# Designing a nanobody against Mycoplasma ATP synthase subunit delta

The target is ATP synthase subunit delta from Mycoplasma: MSLKTGNSREKITRFATALVDCYSEREDFLRLFEESESLALFLQKFPEFESFLNAPLESYSKKEKFLKELLRMFAFHQRYLPSTILLLLKYELIGSLSLFLKQLMSRLEWVLSYKYIKVWSAEELSEENKKRLIESLEVKFGSRIKVEYKLSKEMIVGLKLEYDDYQIECSLAKKLQDIRLKLLGQQVHG

The starting nanobody, numbered sequentially like the target, is: EVQLVESGGGLVQPGGSLRLSCAASGFTISDGAMAWFRQAPGKEREFVAESIPGFSPDYGASVVGRFTMSRDDSKNTVYLQMNSLRAEDTAVYYCAALVVDEDGDLSLYWGQGTLVTVSS

Predicted starting complex, target first:
Amino acid sequence: MSLKTGNSREKITRFATALVDCYSEREDFLRLFEESESLALFLQKFPEFESFLNAPLESYSKKEKFLKELLRMFAFHQRYLPSTILLLLKYELIGSLSLFLKQLMSRLEWVLSYKYIKVWSAEELSEENKKRLIESLEVKFGSRIKVEYKLSKEMIVGLKLEYDDYQIECSLAKKLQDIRLKLLGQQVHG
Amino acid sequence: EVQLVESGGGLVQPGGSLRLSCAASGFTISDGAMAWFRQAPGKEREFVAESIPGFSPDYGASVVGRFTMSRDDSKNTVYLQMNSLRAEDTAVYYCAALVVDEDGDLSLYWGQGTLVTVSS
């Protein structure tokens, strides 16, 4: 069977979502996240490995042997992740291995309640304010939070929070964060 | 309506041989990864063997050299030939499939399992 013609990014997202759906326990999702992160960091550090897998002139048998040896370098608790990666090679999607791992970790964030939040501010937040922001967001969303901090010259005061397809803007009428974080917490209750 | 049906389990003496079968229906076995797992009482499920069409089979460390996985596409069936059986091979053996459809969607299916007992 050959896959239908379509967007490689869409196919990769479908593979990642389906792999997560093979699991049901929080502990298994945690293990899968750790395995995915380890492999993704390795590929980032040694990009020649992904380049070899994507090389159009190399034979499938050489890529198969190389990929299997690469995967043996990692401790996988379940066979599903390495098996899915081998299927990416079979269906000529292995060139998107790093994208697959990023999509997989993104899906696991939803399941594990890790939220990646982009925070835009006019000035760099102090370490104390970063800690308070993360604590407030963890309370609001009931999940662990990882924040990517960005500066924006167009903002005068306040914070802009972006996660998934949502954007939340906080304007500082009195103070930078305390009033808005209190309101966000109170909105959850009521 | 995908189904995986294992058969061929039973009682066998140490050093003996047994051949398991997994008949698939509702998909073509060339459209994904076929695998064998096993679970002994009180233990976690353990990977035994995997076959992806076009690739060499892969085996768990505890069975490599003794077990051989094969496929018969005309019968839509995979096999596990188990040689030099030991008491620690006693387990329920499960067939599993990671199936890829035309849209690229991946689905995992399990069979019901077949019991293999290695004992004198």

Nothing here is measured; all structures and effects on binding are computed predictions.

## CDR3 and the other binding loops

In round 1, introducing Asp31→Leu, Val100→Ala and Leu106→Ile into the binder greatly decreases its predicted affinity. Originally, Asp31 hydrogen-bonds to the backbone of target Met1, Val100 nestles among target Met1, Phe15 and Tyr91, and Leu106 rests on target Ala18 and Thr84. The variant cannot be placed reliably, but alanine may underfill the hydrophobic site. The starting design is kept.

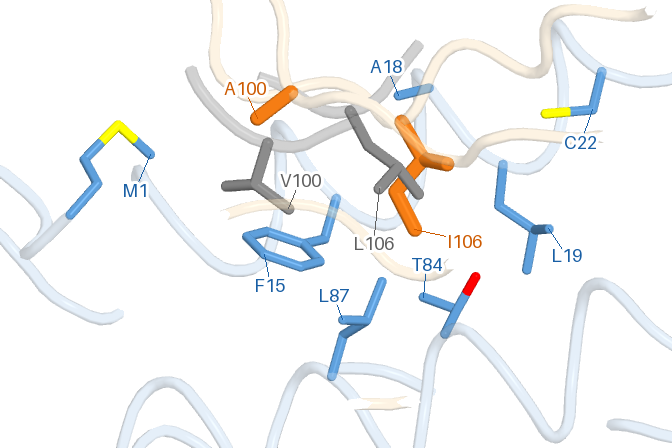
Leu106→Ile and Val100→Ala are overlaid on the earlier pose near target Phe15, Ala18 and Thr84, with old side chains gray, new ones orange and target residues blue. Here and below, any dashes link polar atoms that lie close in one sampled model; the description keeps to bonds found in a majority of the models.

The outcome of round 2, Asp31→Leu, Val100→Leu, Asp103→Asn and Asp105→Glu, is a large loss of predicted binding. The binder sits differently, with Leu31 on target Leu87 and Lys90, and Leu100 on target Phe15, Ala18 and Leu87, both away from target Met1. The salt bridges from Asp103 to target Lys4 and from Asp105 to target Arg14 disappear, suggesting a looser hold on the target's N-terminal region.

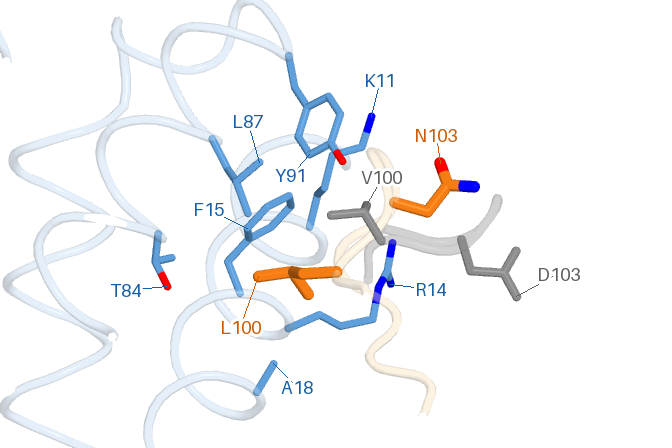
Val100→Leu and Asp103→Asn are shown with target Arg14, Phe15, Leu87 and Tyr91.

With Ala33→Pro, Ser56→Pro and Val100→Gly in round 3, modelled binding gets much worse. Ala33 originally meets target Leu87, and the Ser56 backbone hydrogen-bonds to target Glu64 and Lys68. The new contacts are uncertain, but proline lacks a backbone hydrogen-bond donor, and glycine offers no side chain to bury.

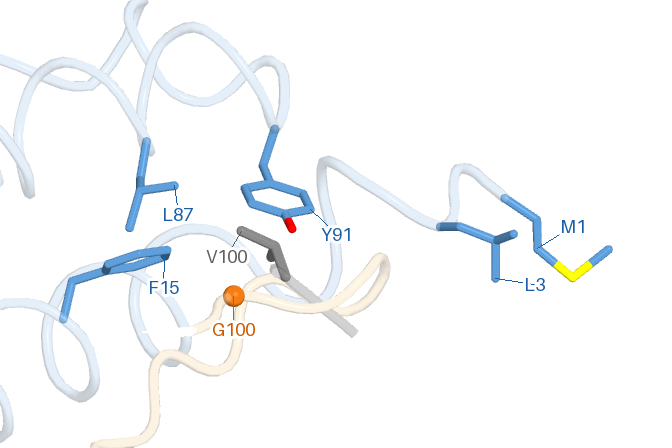
Val100→Gly is shown with target Met1, Phe15 and Tyr91.

In round 4, introducing Asp31→Lys, Asp105→Glu and Leu108→Tyr sharply lowers predicted affinity. No dependable complex emerges. Tyrosine may fit poorly where Leu108 lies against target Cys22 and Tyr80, although the charge reversal in CDR1 or the longer acid facing target Arg14 could also be responsible.

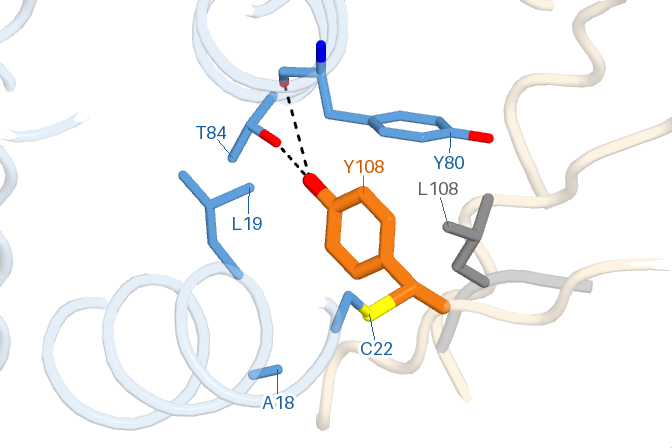
Leu108→Tyr is shown with target Cys22 and Tyr80.

The outcome of Pro53→Lys, Phe55→Ser and Val100→Tyr in round 5 is a heavy loss of computed binding. Pro53 only grazes target Lys90, whereas Phe55 lies against target Glu64, Leu86, Leu89 and Lys90. With the new arrangement unresolved, one inference is that serine gives up nonpolar contact while tyrosine crowds the valine's site.

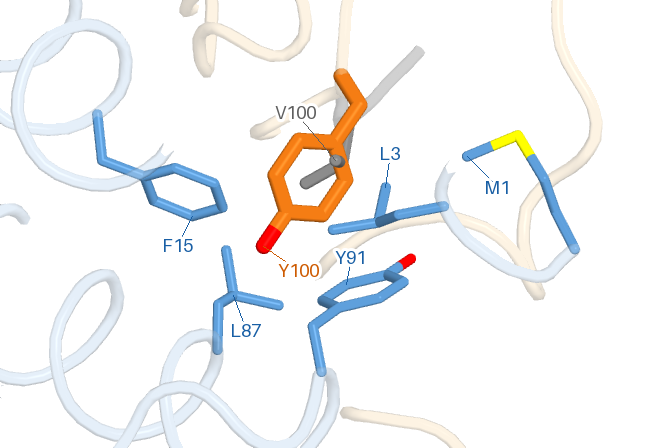
Val100→Tyr is overlaid on the earlier pose near target Met1, Phe15 and Tyr91.

## CDR2 and the target surface around Glu64 and Leu86

When it comes to Asp31→Ser, Phe55→Glu and Ser56→Pro in round 6, predicted binding gets much worse than for the starting nanobody, still the best design so far. The variant's position is uncertain. In the original geometry, Glu55 would bring a like charge beside target Glu64, and Pro56 could not donate a backbone hydrogen bond to it.

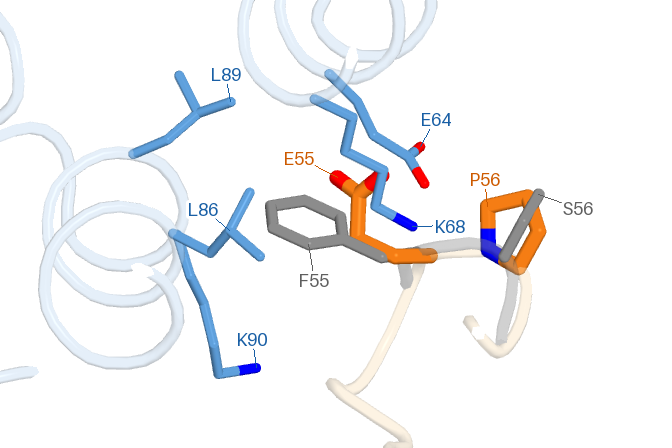
Phe55→Glu and Ser56→Pro are overlaid on the earlier pose near target Glu64, Lys68 and Leu86.

Introducing Phe55→Tyr, Asp101→Glu and Glu102→Gln in round 7 greatly reduces expected affinity. These conservative edits add a hydroxyl near target Leu86 and Leu89, lengthen a residue that skims target Met1 and Leu3, and neutralize a salt-bridge partner of target Lys4. Without a trustworthy structure, the contacts cannot explain so large a drop.

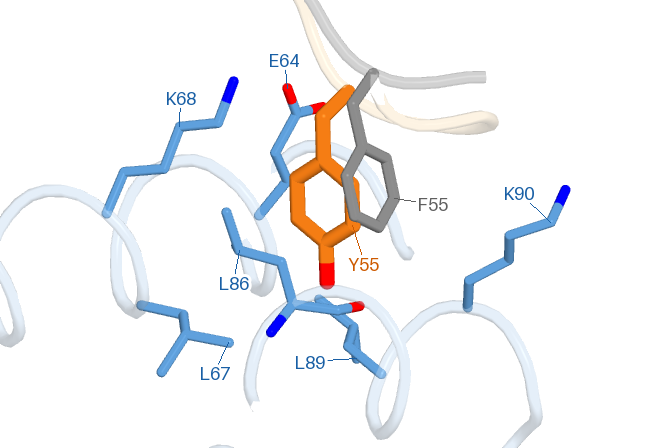
Phe55→Tyr is overlaid on the earlier pose near target Glu64, Leu86 and Leu89.

Round 8 combines Ser30→Gln, Phe55→Arg, Pro57→Glu and Asp101→Phe, and the outcome is a large predicted loss of binding. Of the residues replaced, only Phe55 makes substantial contact. A charged arginine may be ill suited to the target leucines there, though the variant yields no clear binding mode.

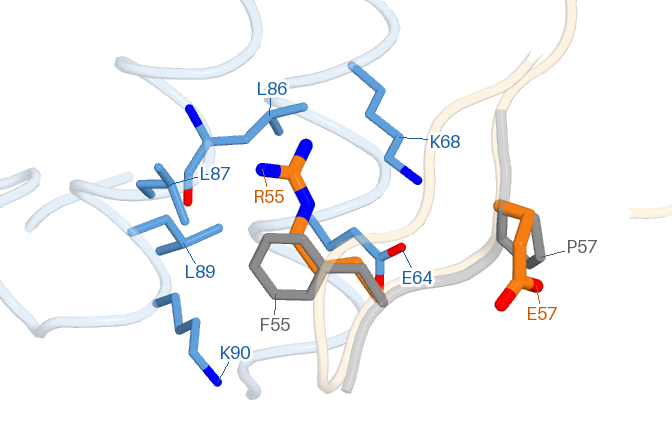
Phe55→Arg and Pro57→Glu are overlaid on the earlier pose near target Glu64, Lys68 and Leu86.

With Ser56→Pro, Val100→Leu and Asp101→Gly in round 9, modelled binding again gets far worse. Like the earlier Pro56 variants, this one has no reliable placement, consistent with a need for the backbone bonds to target Glu64 and Lys68. A bulkier residue beside target Phe15 and a more flexible CDR3 may also contribute.

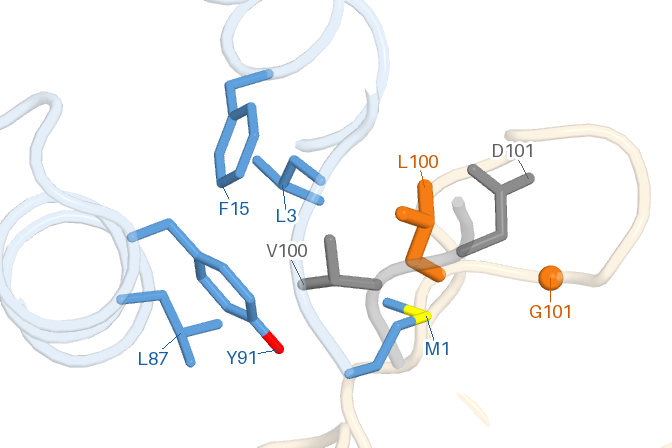
Val100→Leu and Asp101→Gly are overlaid on the earlier pose near target Met1, Leu3 and Phe15.

In round 10, introducing Glu50→Leu, Phe55→Val and Gly104→Tyr strongly decreases predicted affinity. Leu50 still touches target Ser83 but loses the hydrogen bond to it and the salt bridge to target Arg79. Val55 leaves the target leucines, lying against Tyr60, Glu64 and Lys68. Tyr104 gains contact with target Lys11, Phe15, Tyr91 and Leu93, apparently too little compensation, since binder Asp31 and Glu102 also lose contacts with target Met1 and Lys4.

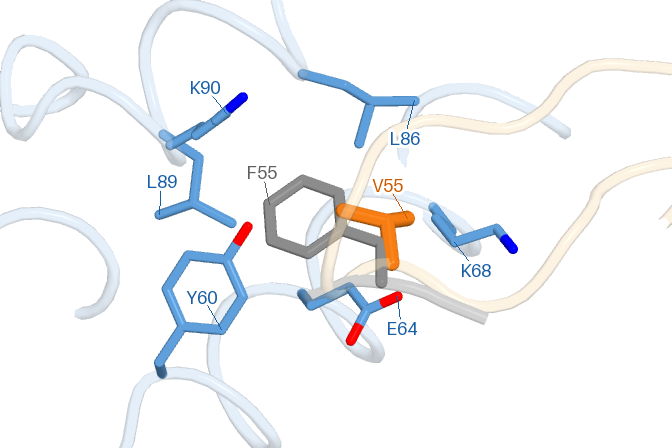
Phe55→Val is shown with target Tyr60, Glu64, Lys68 and Leu86.

## The loops along the target's helices and N-terminus

The outcome of Asp31→Ser, Ala33→Pro and Ile52→Phe in round 11 is a large loss of computed binding relative to the starting design. Ile52 originally fits against target Leu86 and Leu87, with Ala33 also meeting the latter. An aromatic ring and a rigid proline may distort this fit, but the new geometry is undetermined.

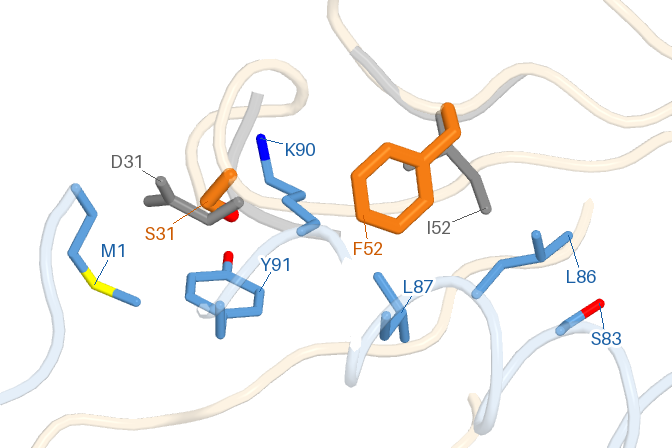
Ile52→Phe and Asp31→Ser are overlaid on the earlier pose near target Met1, Leu86 and Leu87.

When it comes to Ser30→Glu, Phe55→Leu, Asp105→Gly and Leu108→Lys in round 12, predicted binding gets better. Leu55 stays against target Glu64 and Leu86, trading Leu89 and Lys90 for Tyr60. Lys108 preserves contact with target Cys22 and Tyr80 and adds a hydrogen bond to the Cys22 backbone, as suits a long hydrocarbon chain with a polar tip. Glu30 remains peripheral, and Gly105 gives up the salt bridge to target Arg14.

Elsewhere, binder Ser56 gains a hydrogen bond to target Glu64, and binder Leu98 settles against target Tyr80 and Leu87 as binder Trp110 and Ala33 ease away. No single edit can be credited, and all four are carried forward in the best design so far.

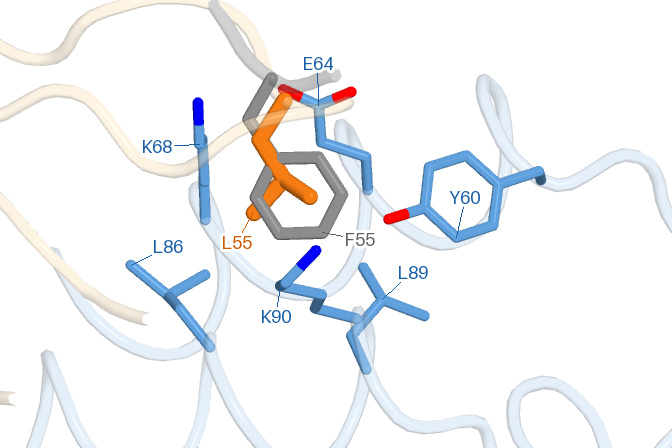
Phe55→Leu is shown with target Tyr60, Glu64 and Leu86.

Introducing Pro53→Lys, Pro57→Thr and Glu102→Val in round 13 increases predicted affinity further. Val102 forfeits the salt bridge to target Lys4 but keeps the backbone hydrogen bond and adds nonpolar contact with target Met1. Lys53 only brushes target Lys90, and Thr57 makes no lasting contact. Binder Asp31 and Val100 regain interactions with target Met1, while Ser56 adds a hydrogen bond to target Lys68, perhaps because removing the prolines lets CDR2 adjust. All three edits are kept.

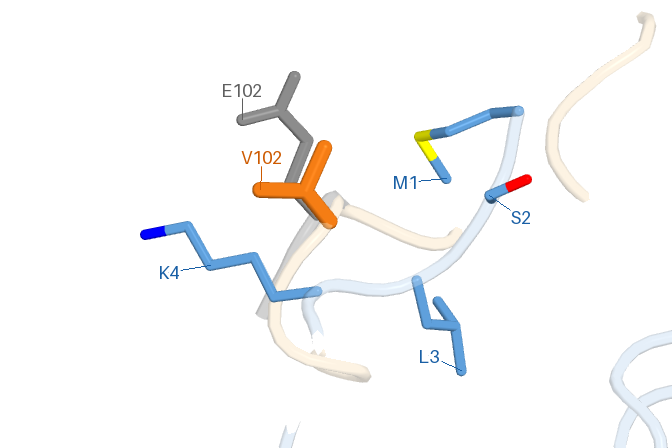
Glu102→Val is shown with target Met1 through Lys4.

The outcome of Glu30→Lys, Leu98→Tyr, Val102→Tyr and Asp103→Tyr in round 14 is a large predicted loss against the round 13 design. Lys30 retains a backbone bond to target Lys90, and Tyr98 leaves target Leu87 while hydrogen-bonding to Thr84. Tyr102, however, loses target Met1 and Lys4, Tyr103 lies on target Arg14 without the Lys4 salt bridge, and binder Val100 parts from target Met1 and Phe15. Release of the N-terminus plausibly explains the result.

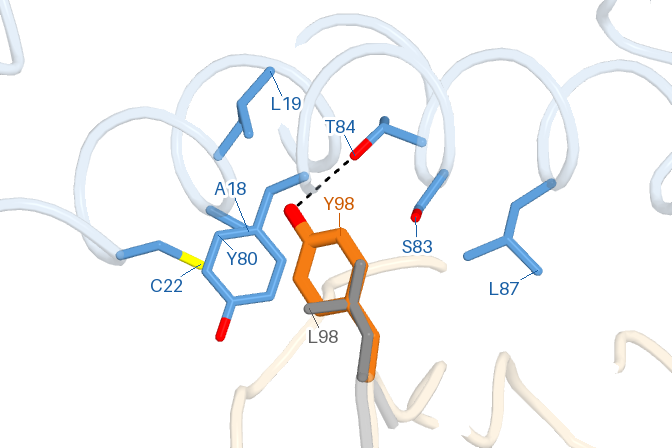
Leu98→Tyr is shown with target Cys22, Tyr80, Thr84 and Leu87.

## Loop glycines and neighbouring contacts

With Gly32→Met, Ser56→Lys and Gly105→Val in round 15, modelled binding gets much worse. No credible complex is obtained. Lysine would replace the small serine that bonds to target Glu64 and Lys68, putting positive charge near the latter. Both glycines touch the target only lightly, but larger residues could strain their loops.

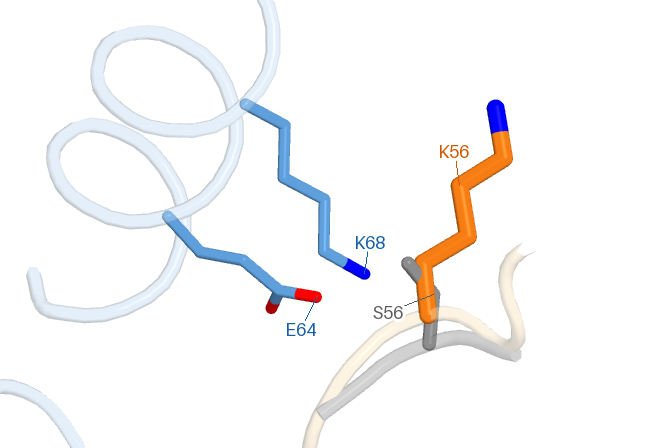
Ser56→Lys is overlaid on the earlier pose near target Glu64 and Lys68.

In round 16, introducing Gly32→Tyr, Ala33→Gly, Gly54→Pro and Asp103→Glu greatly lowers expected affinity. The first three positions make only glancing contact, so altered loop shape is a possible cause. Glutamate keeps the charge that pairs with target Lys4 but extends its reach, and the structure is too uncertain to show whether that pairing survives.

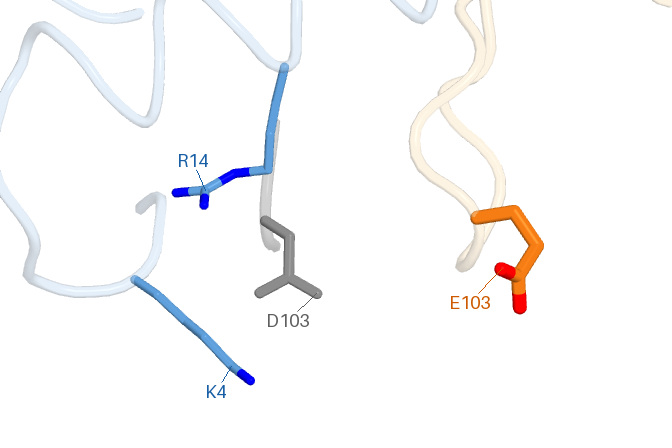
Asp103→Glu is overlaid on the earlier pose near target Lys4 and Arg14.

The outcome of Gly32→Pro, Ser56→Asn and Gly104→Asp in round 17 is another steep loss of predicted binding. Asparagine may not reproduce serine's hydrogen-bond geometry at target Glu64 and Lys68, and replacing the glycines restricts CDR1 and CDR3. No reliable placement is available to test either idea. The round 13 design remains the best design so far.

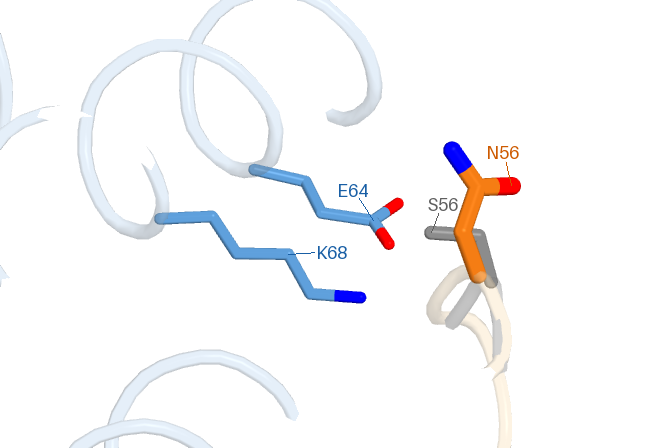
Ser56→Asn is overlaid on the earlier pose near target Glu64 and Lys68.

When it comes to Asp31→Phe, Leu55→Phe, Val102→Leu and Asp103→Ala in round 18, computed binding gets far worse. Phe55 touches more of the target than leucine does, adding Lys68, Leu89 and Lys90. Yet binder positions 31, 100 and 102 lose target Met1, and positions 102 and 103 lose target Lys4. Broader CDR2 contact apparently cannot make up for releasing the N-terminus.

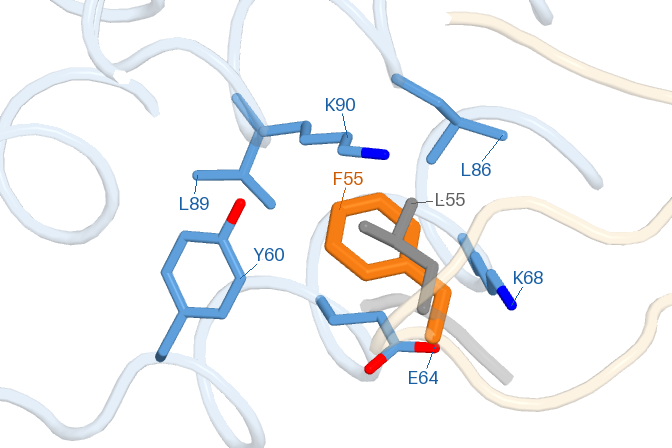
Leu55→Phe is shown with target Tyr60, Glu64, Leu86, Leu89 and Lys90.

## The whole interface

The best design overall comes from round 13 and is predicted to bind far better than the start. It carries Ser30→Glu, Pro53→Lys, Phe55→Leu, Pro57→Thr, Glu102→Val, Asp105→Gly and Leu108→Lys.

Its sequence is: EVQLVESGGGLVQPGGSLRLSCAASGFTIEDGAMAWFRQAPGKEREFVAESIKGLSTDYGASVVGRFTMSRDDSKNTVYLQMNSLRAEDTAVYYCAALVVDVDGGLSKYWGQGTLVTVSS

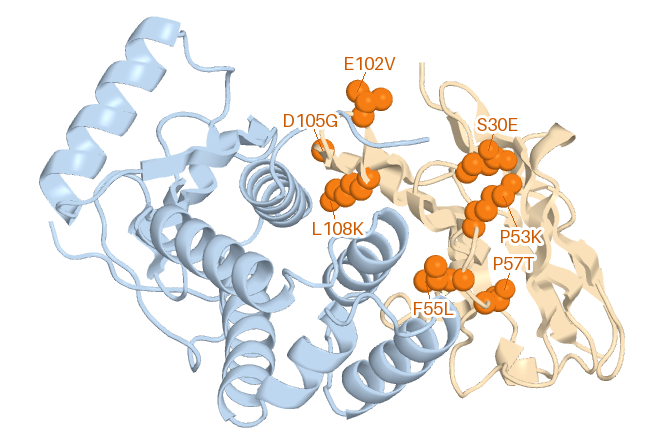
The final complex is shown with the target pale blue, the binder pale orange and side chains that differ from the start as orange spheres.

The predictions favor a binder that holds the target's N-terminus, with Asp31 at target Met1, compact valines at 100 and 102, and both a backbone bond from 102 and a salt bridge from Asp103 to target Lys4. Along the helices, they favor aliphatic residues at binder positions 52, 55, 98 and 106, a small hydrogen-bonding serine at 56, and lysine at 108 reaching the backbone of target Cys22. Binder Glu50 and Asp58 supply negative charge to target Arg79, which framework Phe37 and Phe47 flank.

Because edits always come in groups, individual preferences remain inferences. The predictions nevertheless argue against resizing Val100, replacing Ser56 or Asp103, placing polar residues at 55, filling in the glycines at 32, 54 and 104, or gaining contact elsewhere at the expense of target Met1 and Lys4.